# Tuning a minibinder against an Fe2+/Zn2+ uptake regulation protein

The target is an Fe2+/Zn2+ uptake regulation protein from Lactobacillaceae: MIKTAGIGEALEVMKKNGLKITNQRSDMLQYLADRQDYYLPIKEIDLFLRQTYKHMSYETVYRNVQELEKISVLETRNFKNGLCVKYQCDFKNLKHCHFICEKCRRVIELKRPDLTDFQKQIPDCEINSTDFELFGVCADCLAAAV

The starting design is a minibinder of 63 residues: PTAEEVREMLRSVLRELAHAEDSDEFDEAARTLLAIIQGPKRPYLTDAEVEDTLRRIAEKAAQ

This is the structural model for those sequences.
Amino acid sequence: MIKTAGIGEALEVMKKNGLKITNQRSDMLQYLADRQDYYLPIKEIDLFLRQTYKHMSYETVYRNVQELEKISVLETRNFKNGLCVKYQCDFKNLKHCHFICEKCRRVIELKRPDLTDFQKQIPDCEINSTDFELFGVCADCLAAAV
Amino acid sequence: PTAEEVREMLRSVLRELAHAEDSDEFDEAARTLLAIIQGPKRPYLTDAEVEDTLRRIAEKAAQ
Repeated sequence: MIKTAGIGEALEVMKKNGLKITNQRSDMLQYLADRQDYYLPIKEIDLFLRQTYKHMSYETVYRNVQELEKISVLETRNFKNGLCVKYQCDFKNLKHCHFICEKCRRVIELKRPDLTDFQKQIPDCEINSTDFELFGVCADCLAAAV
Repeated sequence: PTAEEVREMLRSVLRELAHAEDSDEFDEAARTLLAIIQGPKRPYLTDAEVEDTLRRIAEKAAQ
């Protein structure tokens, strides 16, 4: 079965950056890509990988996450329960707006907002970059609470 | 990190190395060990740099 078909762009970025494609990295990337709409706790990834690589250390998982974040294959964020990791959802547009559910860590991609109204507030300034994130409770979690 | 935390990290990675069953498992553990020894301010080594370091270690072990 073609299990790596969903991670082809990540593997290409790794090759361009001189990173070796190991079984551990491929398995981790596929697990995350299958769940790309969520930030997953790094400890969940650690537990998953240890099912196949019984002696793999947390430190090796963490190192891989850091290396893959550095080349924008993964994204990381600290939640109250620890470091969480997400597969890159758009390798062509790395700066976009996310809605992040605070209950289940679901991520919904949004279009980047029009900056016209912000620029009007600072007319003599140059805006070089933006970072837009929305936090709240997703529809599924709202329905489950009632 | 504290000296005790580094000791625990090293112990965990050395156990991982001791149980490596193929070259990928060994390489992953070795890269982690090198990252711990070199510290957080050093950029992570490329795969090519790790392979070169591992080759040099293997050559010295064979004498």

The site on the target is largely polar and spans two stretches, K20 to R25 and Y53 to E67. The binder's first helix lies against target H55, M56, S57, E59 and T60, while its second faces the positively charged K20, R25 and R63.

All structures and binding outcomes here are computed predictions, not measurements. Each trial changes the best design so far, called the parent, and is compared with it.

Trial 1. R31→E + A35→Y. Predicted affinity rises, and this design becomes the parent. On the binder's second helix, R31 rests against target R63, putting two positive charges together. Glutamate keeps the contact and reverses the charge. One turn along, A35 only grazes R63, whereas tyrosine reaches far enough to pack against both target Y62 and R63. Better charge matching and a broader contact are both plausible gains, and the trial does not separate them.

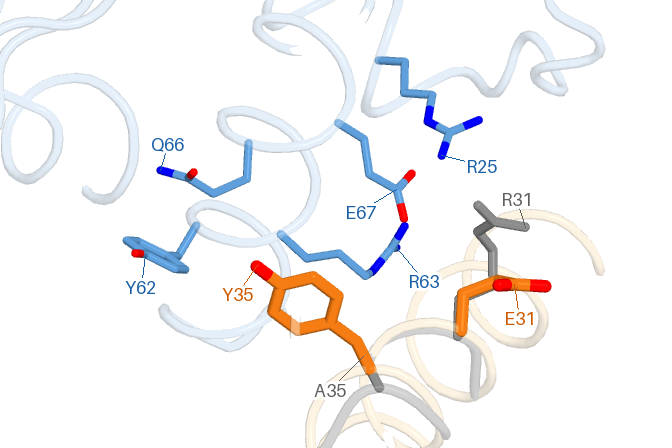
R31→E + A35→Y near target Y62 and R63, with old side chains in gray, new ones in orange and target residues in blue. Only one of the repeated predictions is pictured each time, with dashes for its possible hydrogen bonds; the text follows the consensus of the predictions, so the two can differ.

Trial 2. V13→I + E31→R. Predicted affinity falls, so the parent stays. Position 13, on the first helix, touches target E59 as either valine or isoleucine. The restored arginine at 31 hardly reaches target R63, and binder I36 loses its contact with E59. Renewed repulsion from R63 may be the cause, although the larger isoleucine could also contribute.

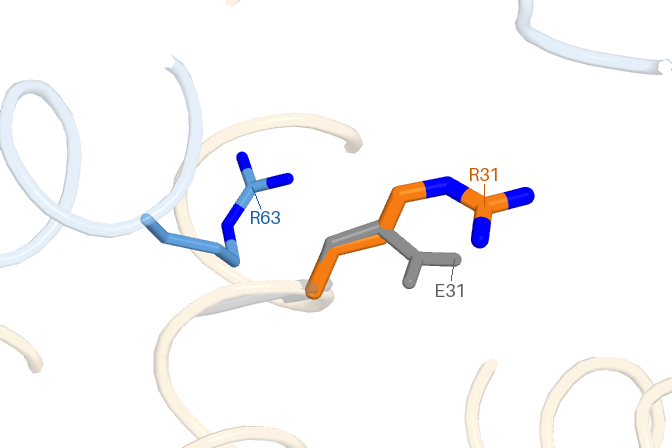
E31→R beside target R63.

Trial 3. E16→R + Y35→F. Predicted affinity falls sharply. In the parent, binder E16 lies against target H55, M56 and S57, and hydrogen bonds to the S57 backbone and the S57 and T60 side chains. Arginine cannot accept hydrogen bonds as a carboxylate does, while phenylalanine at 35 keeps the ring and loses just the hydroxyl. That makes position 16 the likelier cause, but the variant cannot be placed reliably on the target, so its contacts are unknown.

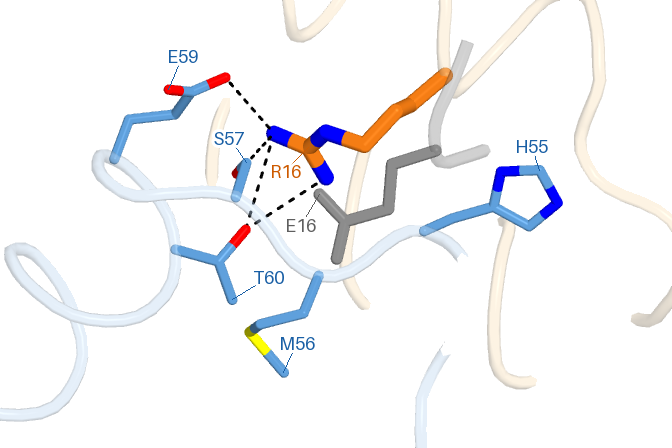
E16→R among target H55, M56, S57 and T60.

Trial 4. E25→D + T32→I. The result is a steep fall in predicted affinity. Binder E25 only brushes target Q24 and Y53, but T32 sits against target E59 and T60 and hydrogen bonds to T60 and R63. Isoleucine removes the hydroxyl and adds nonpolar bulk, probably a poor trade in so polar a spot. No dependable binding arrangement emerges to check this against.

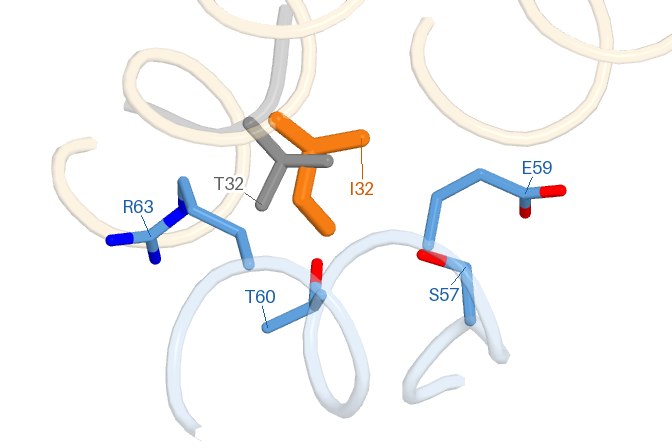
T32→I, overlaid on the parent's pose, near target E59, T60 and R63.

Trial 5. P1→M + T32→S. Predicted affinity rises sharply, and both changes are carried forward. Position 1, at the binder's tip, has no lasting target contact either way. Serine at 32 keeps the hydrogen bonds to target T60 and R63 and still touches T60, but no longer E59. Binder I36 also leaves E59, and E31 stops packing against R63. These losses do not explain the gain by themselves. Dropping threonine's methyl group may let the helix settle better, though an effect of M1 cannot be excluded. In the new parent, E31 forms salt bridges with target R25 and R63.

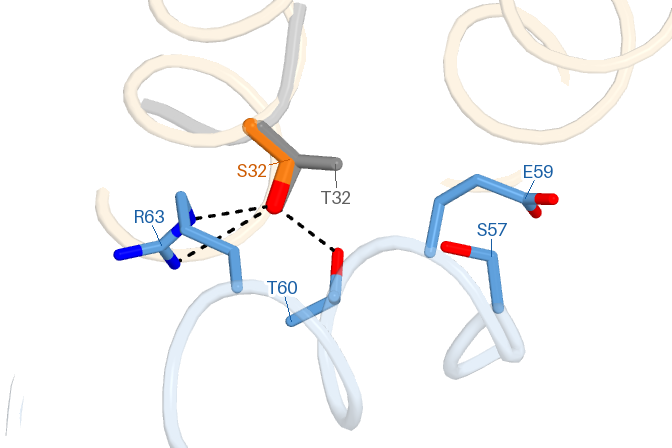
T32→S with target S57, E59, T60 and R63.

Trial 6. M9→F + S32→A. Against the new parent, predicted affinity falls a long way. Binder M9, on the first helix, leans on target E59, and phenylalanine swaps its flexible chain for a rigid ring. Alanine at 32 lacks the hydroxyl that bonds to target T60 and R63. The variant's placement is uncertain, but together with trial 4 it suggests that position 32 needs a hydroxyl, and that being small is not enough.

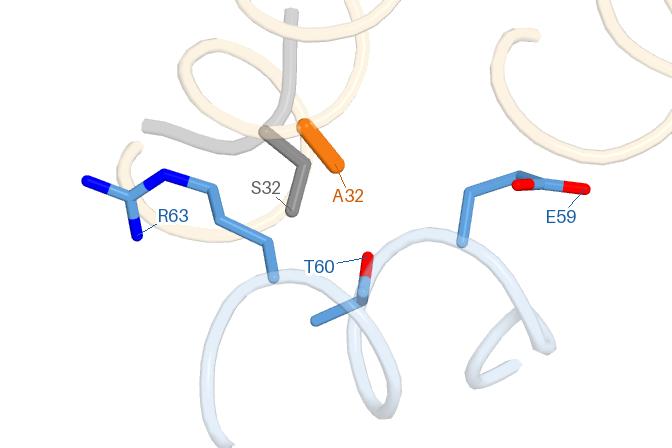
S32→A beside target E59, T60 and R63.

Trial 7. D27→V + E31→R. A large fall in predicted affinity follows. In the parent, binder D27 forms a salt bridge with target K20, and E31 pairs with target R25 and R63. Valine has no charge to offer the lysine, and arginine would face two other arginines. The new contacts cannot be read with confidence, but lost charge matching is a reasonable inference.

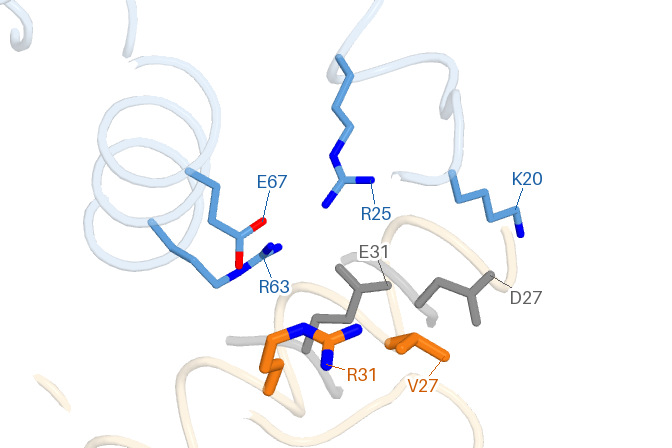
D27→V + E31→R, overlaid on the parent's pose, near target K20, R25, R63 and E67.

Trial 8. D24→F + D27→I. Predicted affinity falls steeply. Both binder aspartates form salt bridges with target K20, and D24 also touches target T22 and hydrogen bonds to the backbone and side chain of N23. Two hydrophobic residues can supply neither the salt bridges nor those hydrogen bonds, which may be why the variant finds no convincing seat on the target.

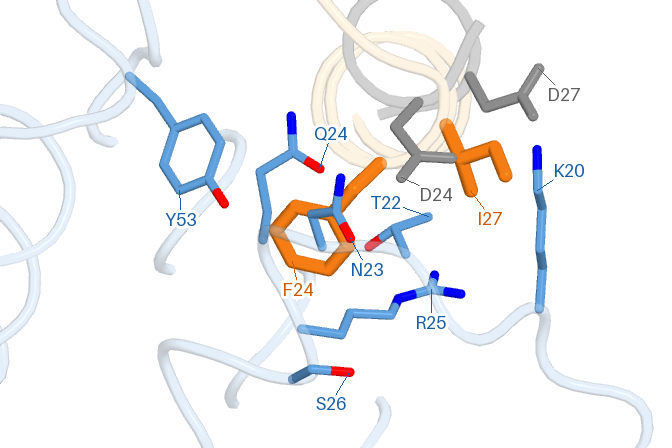
D24→F + D27→I, laid onto the parent's pose, beside target K20, T22 and N23.

Trial 9. E28→D + E31→R. This pair brings a heavy fall in predicted affinity. Binder E28 is a hub: it forms salt bridges with target R25 and R63, hydrogen bonds to T22 and N64, and rests against Q24. Aspartate keeps the charge but is one carbon shorter, so it may not span these partners. The charge reversal at 31 could be just as costly, and the modelled complex is too uncertain to tell.

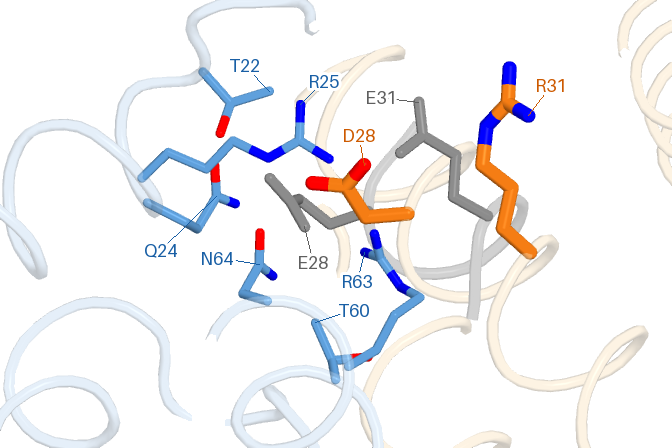
E28→D + E31→R, overlaid on the parent's pose, among target T22, R25, R63 and N64.

Trial 10. D27→Q + E28→D. Predicted affinity falls far below the parent's. Here binder E31 is intact, but E28 is again shortened, and neutral glutamine cannot replace the salt bridge from D27 to target K20. With no trustworthy structure for the variant, the cause could be lost reach at 28, lost charge at 27, or both.

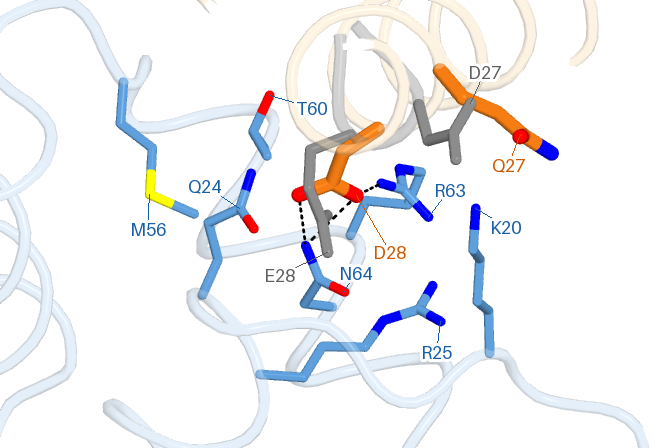
D27→Q + E28→D near target K20, R25, R63 and N64.

Trial 11. D24→E + E25→Q. Predicted affinity falls sharply. Glutamate at binder position 24 still touches target T22 and bonds to the N23 backbone, but it loses the salt bridge to K20 and the bond to the N23 side chain. Position 25 goes from grazing target Q24 and Y53 to grazing Q24 alone, and binder E28 no longer packs against T22. Both changes look conservative, yet the contacts suggest that an acid at 24 also needs to be short.

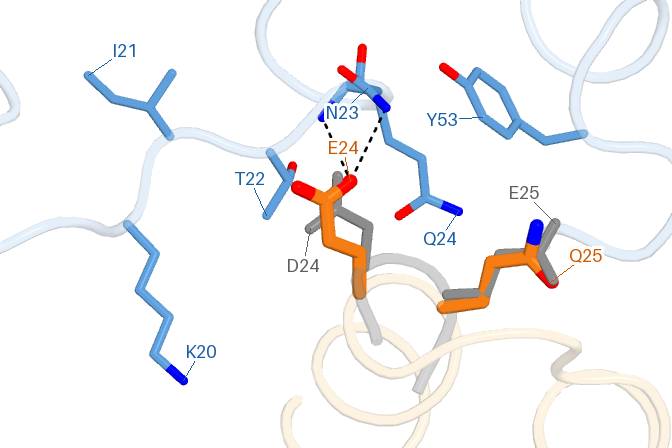
D24→E + E25→Q with target K20, T22, N23, Q24 and Y53.

Trial 12. M9→Y + S12→Y. There is a large fall in predicted affinity. Both first-helix positions meet target E59 in the parent, M9 by packing and S12 through a hydrogen bond. Tyrosine has a hydroxyl too, but carries it much farther from the backbone than serine does. Two rings a turn apart may crowd this edge of the site, though their positions cannot be established.

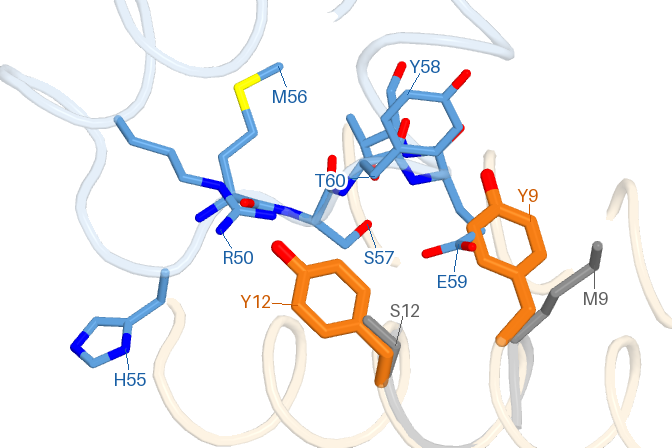
M9→Y + S12→Y, laid onto the parent's pose, near target S57, Y58 and E59.

Trial 13. E16→D + D24→Y. Predicted affinity falls heavily. A shorter acid at binder position 16 may not reach target S57 and T60, and tyrosine at 24 removes the charge that pairs with target K20. The changes thus put a polar anchor on each helix at risk, and the prediction settles on no clear way for the proteins to meet.

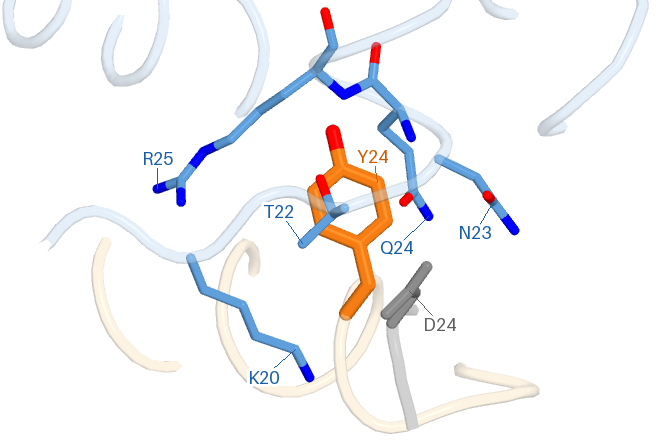
D24→Y, overlaid on the parent's pose, beside target K20, T22 and N23.

Trial 14. V13→I + E28→F. The outcome is a steep fall in predicted affinity. Isoleucine adds a little bulk where binder V13 touches target E59. The more drastic change is at 28, where an uncharged ring replaces the carboxylate linking target T22, R25, R63 and N64. Losing that network is the likelier explanation, although the variant's own contacts are unresolved.

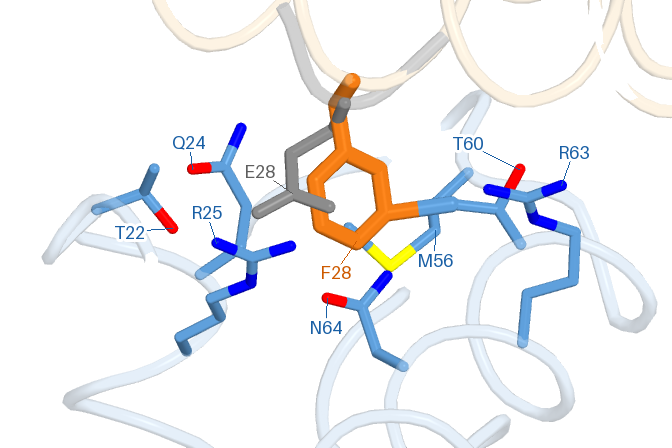
E28→F among target T22, Q24, R25, R63 and N64.

Trial 15. E25→L + E31→R. Predicted affinity falls by a wide margin. Binder E25 has little direct contact to lose, whereas E31 gives up salt bridges to target R25 and R63. Together the changes make the second helix much less negative opposite a positive patch, which could account for the lack of a well-defined complex.

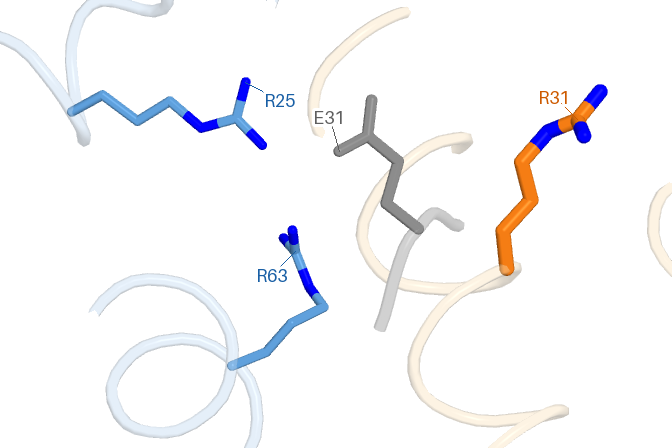
E31→R, laid onto the parent's pose, near target R25 and R63.

Trial 16. E16→R + E31→Y. Predicted affinity falls sharply. The binder loses one carboxylate that hydrogen bonds to target S57 and T60, and another that pairs with target R25 and R63. Tyrosine can lie against an arginine, as binder Y35 does, but it cannot form a salt bridge. The variant has no reliable placement, and either loss might be responsible.

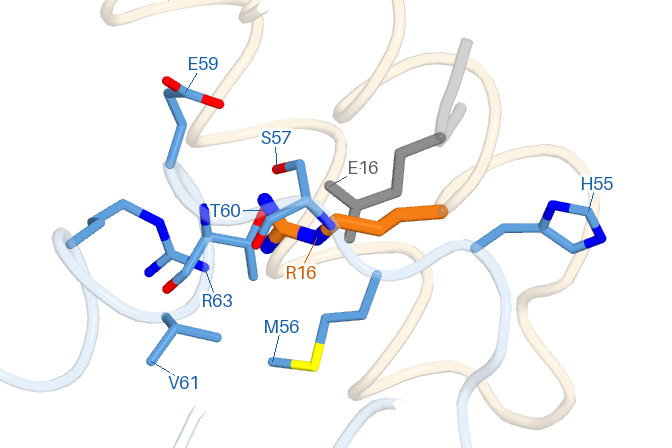
E16→R, overlaid on the parent's pose, with target H55, M56, S57 and T60.

Trial 17. S12→K + E25→N. These changes produce a large fall in predicted affinity. Binder S12 hydrogen bonds to target E59, so lysine might seem a natural match by charge. It is much longer than serine, however, and may not fit, while asparagine at 25 removes a negative charge near target Q24 and Y53. The structure is too uncertain for contacts to explain the result.

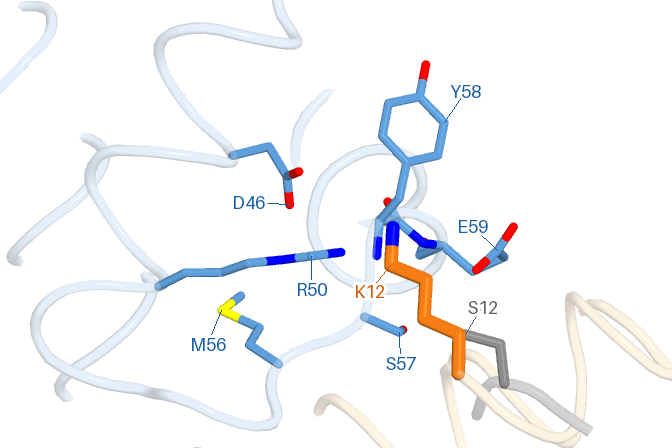
S12→K, laid onto the parent's pose, near target R50, Y58 and E59.

Trial 18. E31→R + Y35→F. Predicted affinity falls steeply. Phenylalanine could in principle preserve the contact between binder Y35 and target R63, while arginine at 31 would turn attraction to target R25 and R63 into repulsion. The charge reversal is the stronger suspect, but no firm arrangement is predicted, and a role for the tyrosine hydroxyl remains possible.

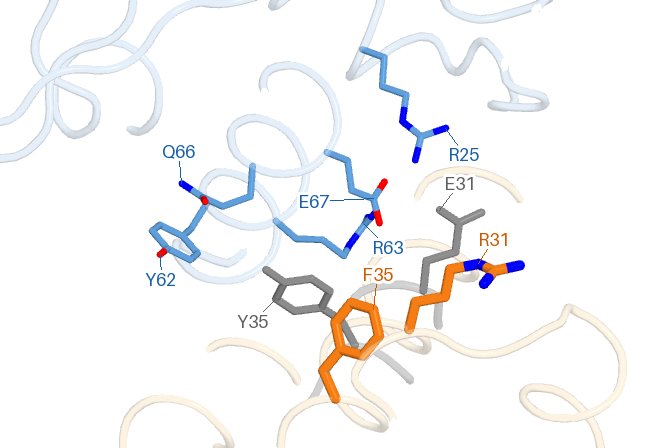
E31→R + Y35→F, overlaid on the parent's pose, near target R25, Y62, R63 and E67.

The best design overall comes from trial 5 and carries P1→M + R31→E + T32→S + A35→Y. Its predicted affinity is far above the starting design's, and its interface is modelled with confidence.

Its sequence is: MTAEEVREMLRSVLRELAHAEDSDEFDEAAESLLYIIQGPKRPYLTDAEVEDTLRRIAEKAAQ

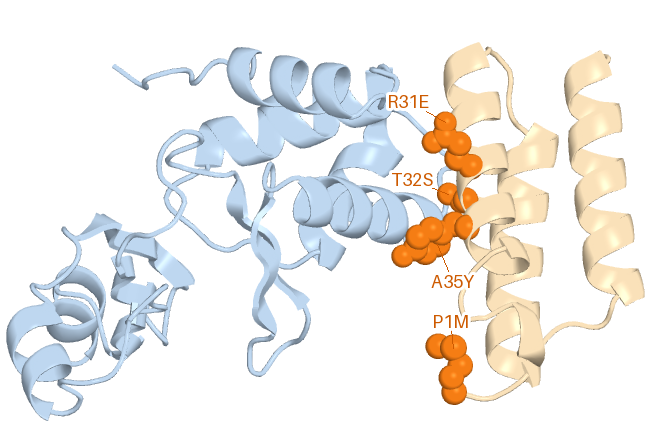
The whole final complex, with the target in pale blue, the binder in pale orange and the side chains that differ from the start as orange spheres.

What does this target want from a binder? The predictions favor an acidic second helix, with D24 and D27 facing target K20, and E28 and E31 facing target R25 and R63, even though E31 also sits near the like-charged target E67. They favor a small hydroxyl side chain at 32 for target T60 and R63, and tyrosine at 35 against R63. On the first helix, E16 anchors the binder to target S57 and T60, H19 touches target H55, and M9, S12 and V13 gather around target E59.

Because the changes come in pairs, each single-position preference is an inference. Taken together, the predictions argue against arginine at 16 or 31, hydrophobic residues at 24, 27, 28 or 32, and bulkier side chains at 9, 12 or 13. They also favor keeping each acid's length, with aspartate at 24 and glutamate at 16 and 28, since at this site reach appears to matter along with charge.